Designing a minibinder against GlnQ from Parachlamydiaceae

Target sequence: MISGKNIVWKYKHKKGSTLILDDVSFELKPGRITTFMGHSGAGKTTLLKCIANLHSAYEGLITCNGKDVKTLSSIERATSIGFVLQQFHLFPHLTVLQNCTYAPIHAMGMCPAEAERKAIEILTSLGMHAHIHAYPSQLSGGQQQRVAIARALVLHPEVLLLDEPTSALDPESKKNLEDLLLDLNARGITIALSSHDMPFIRRIMDCVYFMEKGELVEEWDKHTEELSSKQKIKQFLENI

Starting binder sequence: DKRKKNLEKSLSIAVSYLDETDSVDEDNKKEIKDILKKSVDEMGIKNKDVSKIKKLLEDSQNDALKIAIDHLIRELRK

Predicted starting complex, target first:
């Protein structure tokens, strides 16, 4: 289980700093899909980057199964948390297979044969087997996203994080992503994502945090609460 | 050519992570970027520059950044 307590993060610039996360506490419930929603600039992306340890200069504590994520080794993080950035950052001169195996082999010392077996397994389960030797430039945006998801899942992390996963997708690709995320969740993967795509959120929402000005100001759990009691979440979903 | 084009793309990814990270101070970010850009222009990297970059990154816990820079360094050494 991943949780955060009293998270504070400031963007540093030449003339000082800007408070972006202001005392954020949250929980990613195991086996659930948690959506961080809110207006642009609310802090959603920043929070995901703190969870993924791409930002580590925050105050407060983020734990994975009771252990501070800042104390995890690279292999421990990779088996706990997978993160898909809005900008996928696939290495363009590496094949699909090589993009998925690079970190396991070269950052974590895994045997190349084992890394390839794991990568092929996950790529096959995501419908990408026919493309394992292709380069990113030969793929559609949706296919590149599946490679980024496969790369994040290659070491079977407990949690998959996605930052604005529908932002560059056409309607058909959005539907395919929805189906993929629901299937991964049904297999037991915990998912957390940021989004302001209301039709997408409505189809996948399960646990929700509403962010405003760097704070979590409202939360909703599909299994324990009626949405009608959640004014900000309801209004945000209906006004757009 | 093809190798330099690939190095420039890998540099772009590494710079993107460097510009965004909070785990390396701004002076060290500039120093790393200057070394990497020069190395891509020269299509090679000196061992002392590799050691310098690793030293400047040693306290960072940003795995994605370290992976992107490690990849670029490995390509520069080929």
């Amino acid at each position: 289980m991943i949780s955060g307590k009293n998270i504070v993060w400031k963007y540093k610039h030449k003339k000082g700093s800007t408070l972006i996360l202001d005392d954020v506490s949250f929980e990613l419930k195991p086996g659930r899909i948690t959506t961080f929603m809110g207006h642009s600039g609310a802090g959603k992306t920043t929070l995901l980057k703190c969870i993924a340890n791409l930002h580590s200069a925050y105050e407060g504590l983020i734990t994975c199964n009771g252990k501070d994520v800042k104390t995890l080794s690279s292999i421990e993080r990779a088996t706990s948390i997978g993160f898909v950035l809005q900008q996928f950052h696939l290495f363009p001169h590496l094949t699909v297979l090589q993009n998925c195996t690079y970190a396991p082999i070269h950052a974590m010392g895994m045997c190349p044969a084992e890394a390839e077996r794991k990568a092929i397994e996950i790529l096959t389960s995501l419908g990408m087997h026919a493309h394992i030797h292709a380069y990113p430039s030969q793929l559609s945006g949706g296919q590149q996203q599946r490679v980024a998801i496969a790369r994040a899942l290659v070491l079977h992390p407990e949690v998959l994080l996605l930052d604005e996963p529908t932002s560059a997708l056409d309607p058909e690709s959005k539907k395919n992503l929805e189906d993929l995320l629901l299937d991964l969740n049904a297999r037991g993967i915990t998912i957390a994502l940021s989004s302001h795509d209301m039709p997408f959120i409505r189809r996948i929402m399960d646990c929700v945090y509403f962010m405003e000005k760097g704070e979590l100001v409202e939360e909703w759990d599909k299994h324990t609460e009626e949405l009608s009691s959640k004014q900000k979440i309801k209004q945000f979903l209906e006004n757009i | 050519d093809k190798r330099k084009k690939n190095l420039e793309k890998s540099l772009s990814i590494a710079v993107s992570y460097l510009d965004e990270t909070d785990s390396v101070d701004e002076d060290n970010k500039k120093e790393i970027k200057d070394i990497l850009k020069k190395s891509v222009d020269e299509m090679g990297i000196k061992n002392k520059d590799v050691s310098k970059i690793k030293k400047l990154l040693e306290d960072s816990q940003n795995d994605a950044l370290k992976i992107a820079i490690d990849h670029l360094i490995r390509e520069l050494r080929k």

The target is the glutamine transport ATP-binding protein GlnQ, or possibly one domain of it, and the binder is a helical protein of 78 residues. One part of the site is a target loop carrying H89, F91, P92, H93 and L94, together with helical residues Y102, A103, H106 and A107. Binder helices 1 and 4 lie against this surface. The other part includes target W9, the loop from N53 to Y58, and the polar residues K49, K70, S74 and R77. It meets two binder loops and the adjoining helix ends.

All structures and changes in binding described here come from prediction, and none has been measured. Each variant is made from, and compared with, the best design so far, called the incumbent. At first this is the starting binder.

1. The variant with D22->M and N62->G is expected to be a much weaker binder. In the incumbent, binder D22 nestles against target W9, H55, S56 and A57, hydrogen bonding to W9 and to the backbone of S56 and A57. Binder N62 touches target L54 and hydrogen bonds to its backbone. Methionine is a poor substitute for a carboxylate as a hydrogen bond acceptor, and glycine has no side chain to offer. The variant cannot be placed on the target with confidence, so there are no new contacts to read, and the blame cannot be divided between the mutations. Both are dropped.

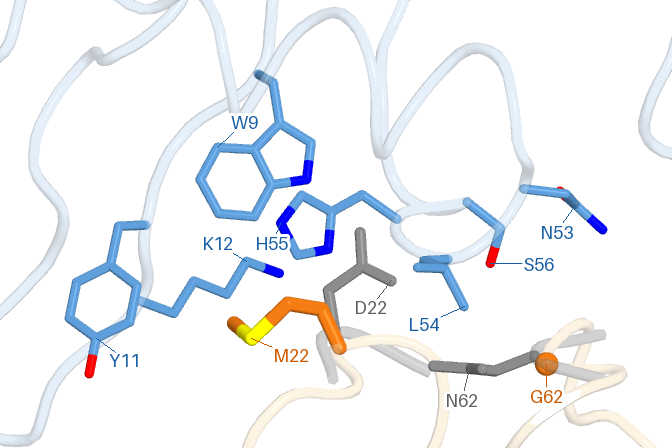
D22->M and N62->G near target W9 and N53 to S56, with old side chains in gray, new ones in orange and target residues in blue. Here and below, any dashes link polar atoms that lie close in one sampled model; only those that persist from model to model count as bonds in the text.

2. With I13->F in helix 1, predicted affinity is much lower. Binder I13 rests against target H89 and F91. Phenylalanine keeps both neighbors and also reaches target P92, but helix 4 loses two contacts: binder I67 with target A103, and binder A68 with target F91. Since both helices share F91, a plausible reading is that the larger ring on one crowds the other out of position. Extra contact at one residue can cost fit elsewhere. I13 stays.

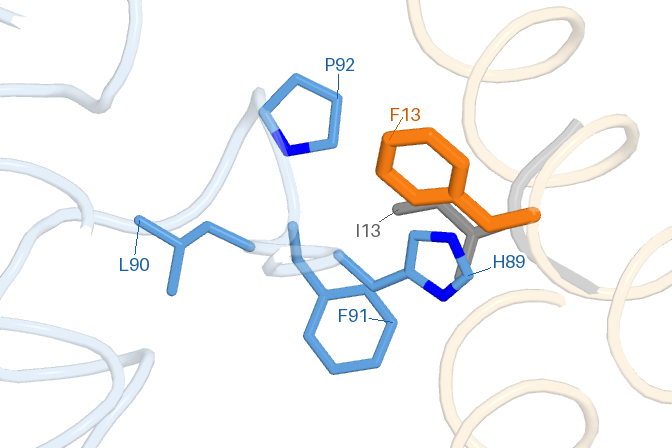
I13->F beside target H89, L90, F91 and P92.

3. The loop mutation S23->L is predicted to impair binding. Binder S23 only grazes target S56, whereas leucine lies against both S56 and A57. Elsewhere, binder E20 gains a backbone hydrogen bond to target H55, and binder R74 loses its hydrogen bond to target H106. These changes do not clearly explain the result, though a bulky hydrophobic group may be ill suited to this polar binder loop. The leucine is not kept.

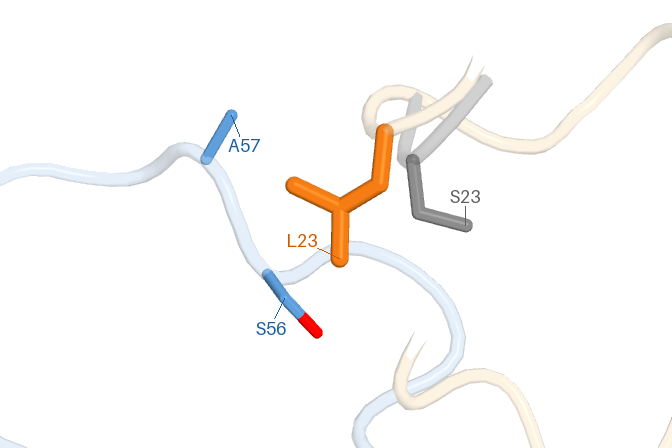
S23->L next to target S56 and A57.

4. R74->K, in helix 4, leaves predicted affinity about the same. The binder's arginine lies along target Y102 and H106 and hydrogen bonds to H106. Lysine retains the positive charge but only brushes those two rings. The arginine's close contacts therefore seem to contribute little, at least while the position stays long and basic. With nothing gained, the incumbent keeps R74.

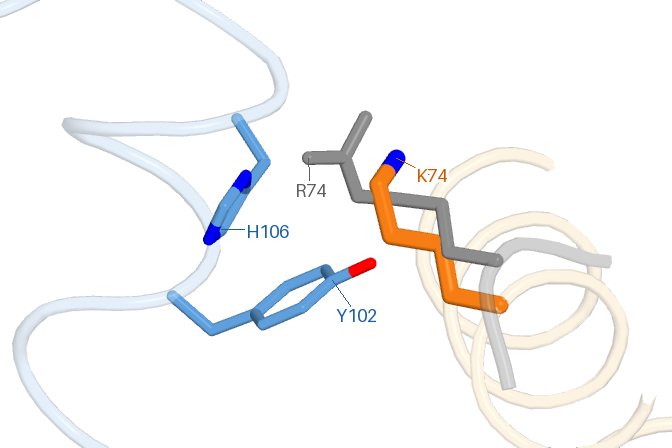
R74->K with target Y102 and H106.

5. H71->P makes a poorer predicted binder. Binder H71 sits among target F91, H93, L94 and Y102, with a hydrogen bond to H93 and a backbone hydrogen bond to Y102. Proline still touches F91 and Y102 and has a backbone hydrogen bond to H93, but it no longer reaches L94. Binder D70 moves against target Y102, while binder I67 loses target Y102 and A103, and binder N6 loses target H93. Proline probably fills the space less well, and because it lacks a backbone NH it may also distort helix 4. H71 is retained.

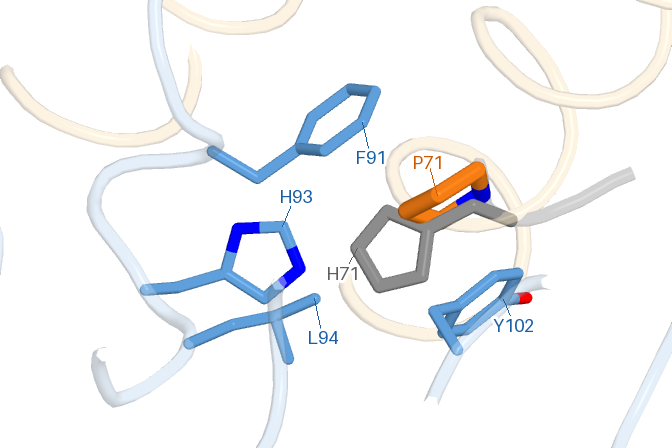
H71->P among target F91, H93, L94 and Y102.

6. Predicted affinity is far lower after Q61->W. Binder Q61, in the loop before helix 4, hydrogen bonds to the backbone of target K70. Tryptophan gives up that bond, leans on target S56 and K70, and has a backbone hydrogen bond to target N53. Binder D22 gains a hydrogen bond to target S56, and the bond from binder R74 to target H106 disappears. The contacts alone do not account for so large a drop, but a rigid indole may fit these polar surroundings less well than a flexible amide. The variant is set aside.

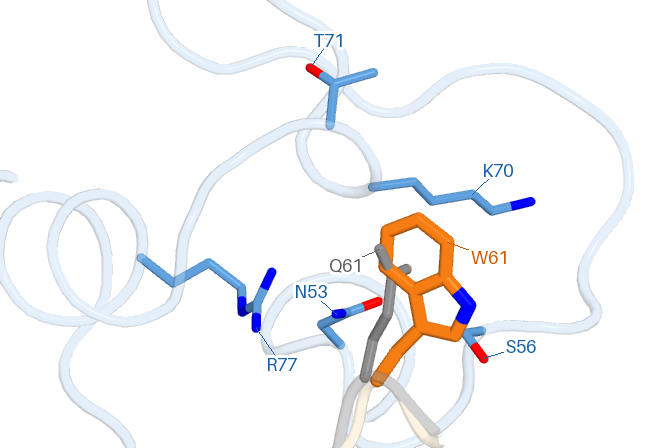
Q61->W near target N53, S56, K70, T71 and R77.

7. D22->T is predicted to impair binding severely. As in variant 1, no reliable bound arrangement emerges, and this time a change at binder position 22 is enough by itself. Threonine is small and polar, but it is uncharged and branches close to the backbone. It probably cannot reproduce the way aspartate accepts hydrogen bonds from target W9 and the backbone of S56 and A57. D22 remains.

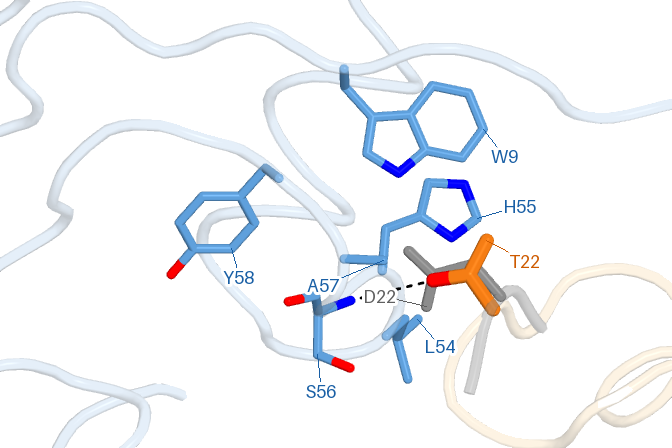
D22->T beside target W9 and the loop from L54 to Y58.

8. Combining Q61->E with D63->A gives a much poorer predicted binder. Binder D63, at the start of helix 4, hydrogen bonds to target S74 and forms a salt bridge with target R77. Alanine makes no lasting contact. The new binder E61 takes up a salt bridge with R77, but the glutamine's bond to the backbone of target K70 is gone. The side changes at binder E20 and R74 seen in variant 3 recur. Supplying target R77 with a different acid appears not to replace the original arrangement, although either mutation could be responsible. Neither is carried forward.

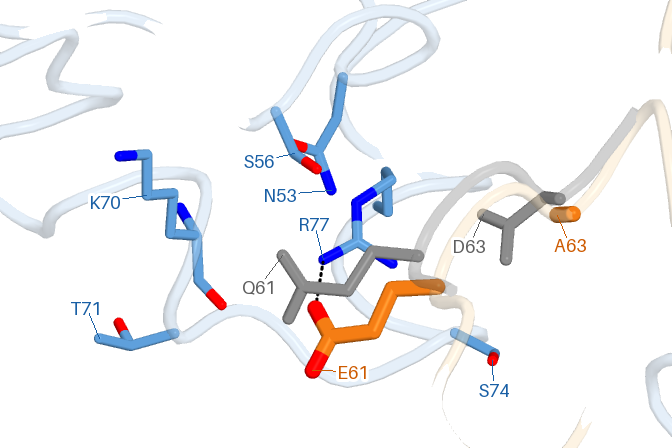
Q61->E and D63->A near target K70, S74 and R77.

9. With D25->S, predicted binding is essentially unchanged. Neither residue at this binder loop position holds a contact with the target. The bond between binder R74 and target H106 vanishes again, now with no evident cost, which suggests that its loss is a poor explanation for the earlier declines. The incumbent stands.

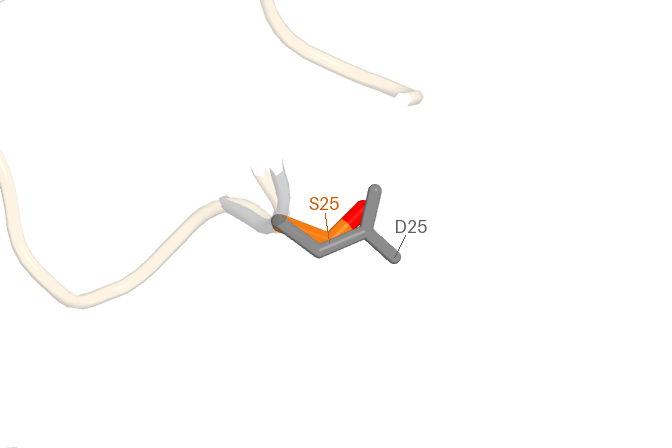
D25->S, with no target residue close enough to be drawn.

10. The D22->E variant is expected to be a far weaker binder. Glutamate keeps the hydrogen bonds to target W9 and to the backbone of S56 and A57, although it no longer lies against S56. Binder N62, however, loses both its contact and its hydrogen bond with target L54, and binder R74 loses its bond to target H106. The extra methylene may force the binder to shift in order to seat the carboxylate, pulling the other loop away. Taken with the methionine and threonine variants, this suggests that length matters here as well as charge. The aspartate is kept.

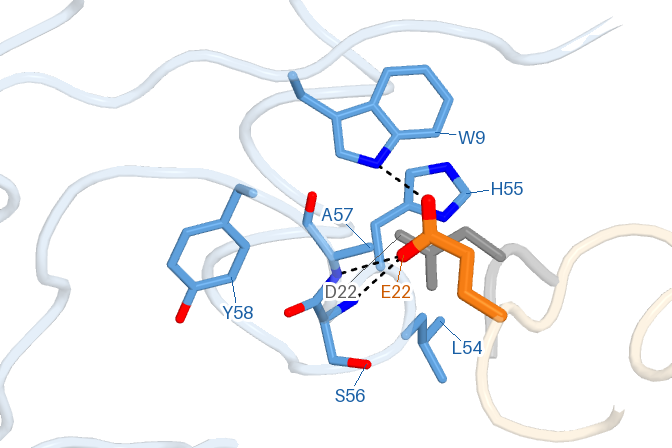
D22->E with target W9 and residues L54 to Y58.

11. Together, S16->N and D63->S make predicted affinity much lower. In helix 1, asparagine turns a glancing contact with target H89 into a closer one. In helix 4, serine has only a faint contact with target S74 and makes neither the hydrogen bond to it nor the salt bridge with target R77. The bond from binder R74 to target H106 is also absent. Both variants that remove binder D63 fare badly, which points to that aspartate, but each has a second mutation that could contribute. This pair is discarded.

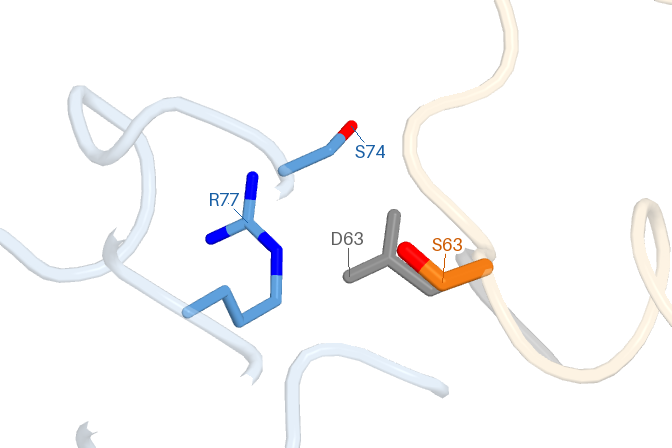
D63->S beside target S74 and R77.

12. V15->I makes no appreciable difference to predicted affinity. This helix 1 position has no sustained contact with the target as either valine or isoleucine, so the added carbon has nothing there to engage. Binder R74 again lets go of target H106, and V15 stays in the incumbent.

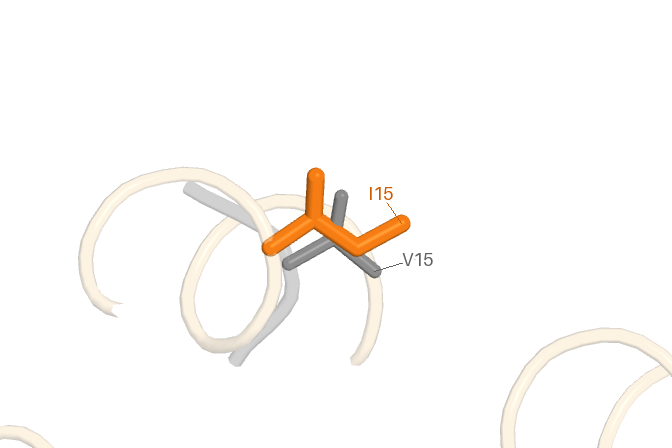
V15->I, which has no target residue near enough to show.

13. The pair N6->D and S10->T is predicted to improve binding. Aspartate at binder position 6 rests against target H93, as asparagine does. Threonine at position 10 lightly touches target P92 as well as H93, where serine skims only H93. The bond from binder R74 to target H106 is lost. These small shifts do not settle the cause: the new negative charge may suit the histidine, or the added methyl may improve the fit. Neither mutation can be credited alone, and both enter the new incumbent.

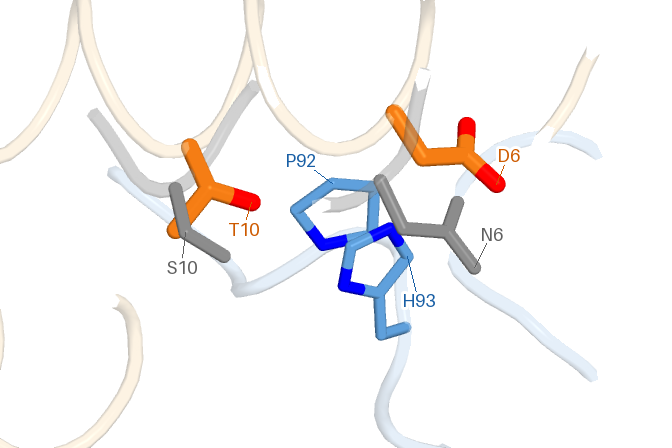
N6->D and S10->T next to target P92 and H93.

14. Introducing D70->L and E75->H yields a poorer predicted binder. Binder D70 hydrogen bonds to target Y102, while leucine instead lies against target H106. Binder E75 touches and hydrogen bonds to target H93, while histidine keeps only the touch. Binder H71 also loses its backbone hydrogen bond to target Y102, although binder R74 regains its bond to H106. Helix 4 probably benefits from polar partners for these target rings, but the two mutations cannot be judged separately. Both acids are retained.

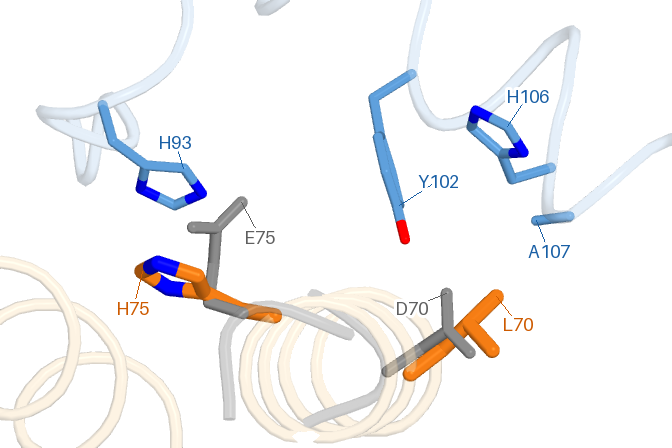
D70->L and E75->H near target H93, Y102, H106 and A107.

15. With E20->D, predicted affinity is higher. Binder E20 in helix 1 forms a salt bridge with target K49. Aspartate preserves the bridge, sits snugly against the lysine, and adds two hydrogen bonds to target H55, one involving backbone. The charge is the same, so the gain likely comes from geometry, with the shorter side chain able to serve both partners. As at binder position 22, one methylene matters. D20 joins the incumbent.

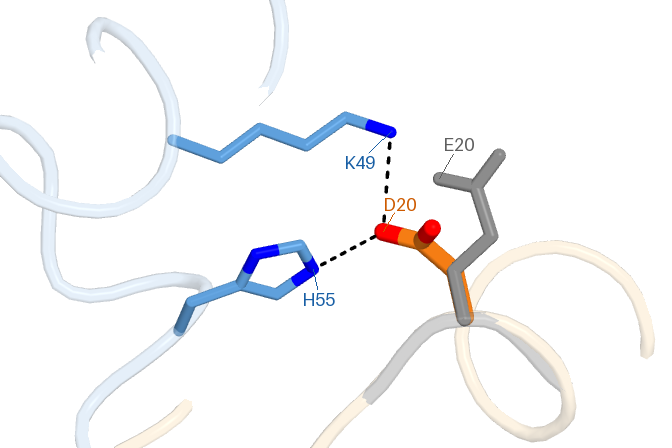
E20->D with target K49 and H55.

16. The S23->D variant is expected to be a stronger binder. Aspartate, like serine, has only a marginal contact with target S56. Meanwhile binder Q61 loses a backbone hydrogen bond to target R77, and binder N62 loosens against target L54, so the contacts do not explain the gain. Aspartate might steady the binder loop or complement the basic residues in this part of the site. Either idea is consistent with the poorer prediction for leucine here. The incumbent now includes D23.

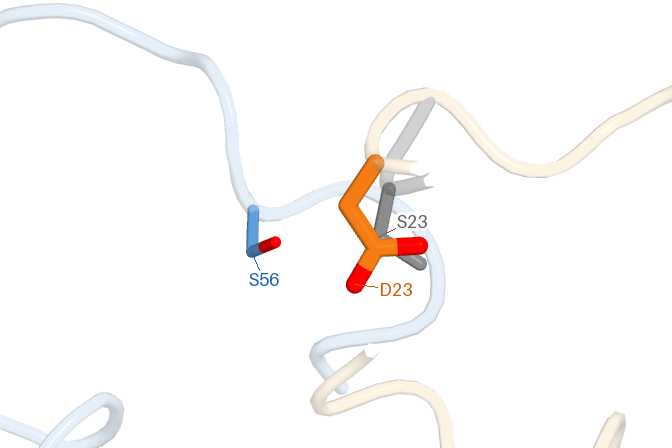
S23->D beside target S56.

17. Predicted affinity stays roughly level with N47->D. This position in binder helix 3 makes no persistent contact with the target before or after the mutation. Negative charge added just anywhere on the binder thus seems insufficient to help, and N47 is kept.

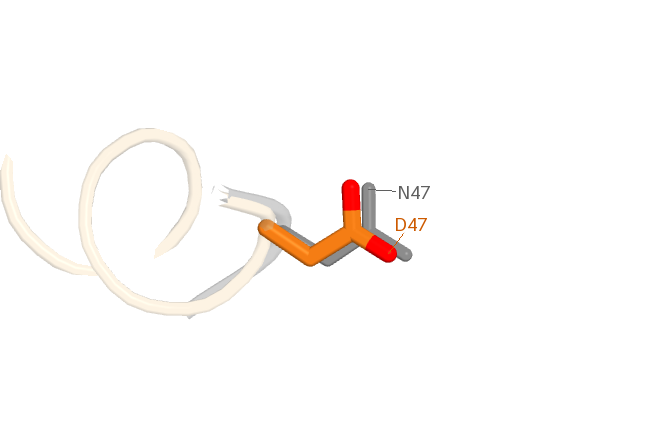
N47->D, with no target residue within drawing range.

18. K9->Q is predicted to leave binding much as it is. Lysine and glutamine at this helix 1 position both lie against target P92. The contact probably relies on the methylene groups the two share, with little role for the charged tip. K9 remains.

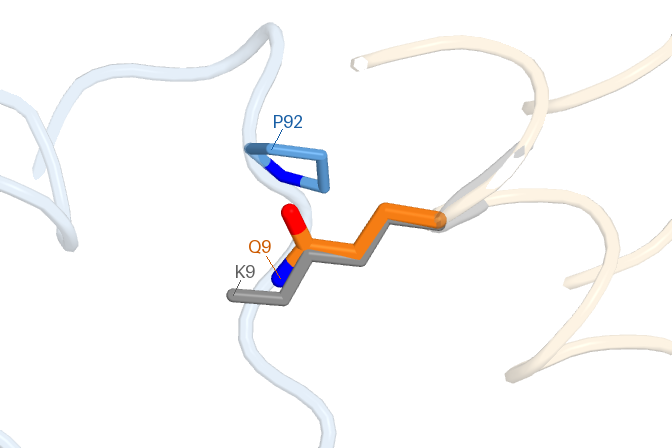
K9->Q against target P92.

The best design overall is the incumbent from variant 16, which carries N6->D, S10->T, E20->D and S23->D. It is a far better predicted binder than the starting design, and its interface is modelled with confidence. In that model, binder T10 also hydrogen bonds to target H93.

Final binder sequence: DKRKKDLEKTLSIAVSYLDDTDDVDEDNKKEIKDILKKSVDEMGIKNKDVSKIKKLLEDSQNDALKIAIDHLIRELRK

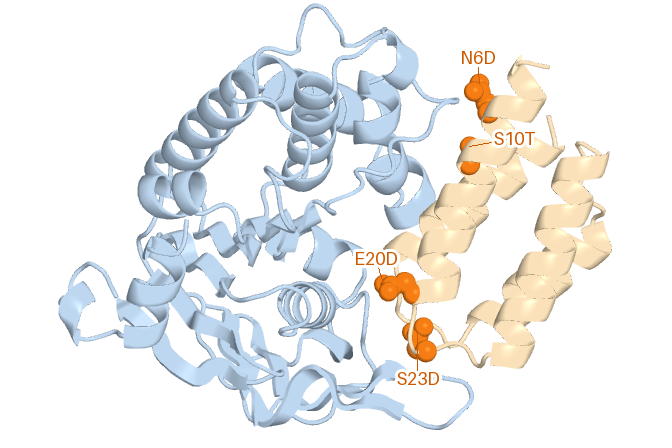
The whole final complex, with the target in pale blue, the binder in pale orange and the side chains that differ from the start as orange spheres.

For this target, the predictions favor short acidic side chains in precise places. The clearest is aspartate at binder position 22, facing target W9 and the backbone of S56 and A57, where even glutamate is a poor substitute. Aspartate is also preferred at 20, between target K49 and H55, and at 23, for less certain reasons. Binder D63 appears important for target S74 and R77, though it is only changed alongside other mutations. Nearby, binder Q61 and N62 supply amides that bond to the target backbone.

Around target F91, the modelled interface rests on moderately sized nonpolar residues at binder I13, I67 and A68, with histidine at 71 and Y17 against target L85 and H89. Of these, only I13 and H71 are tested by mutation. Polar residues are favored around target H93 and Y102, with binder D6 and T10 supported as one pair and D70 and E75 as another. Binder positions 9, 15, 25, 47 and 74 tolerate the substitutions tried. The predictions argue against aromatic bulk at 13 or 61, leucine at 23, proline at 71, and trading a well-placed hydrogen bond or salt bridge for more surface contact.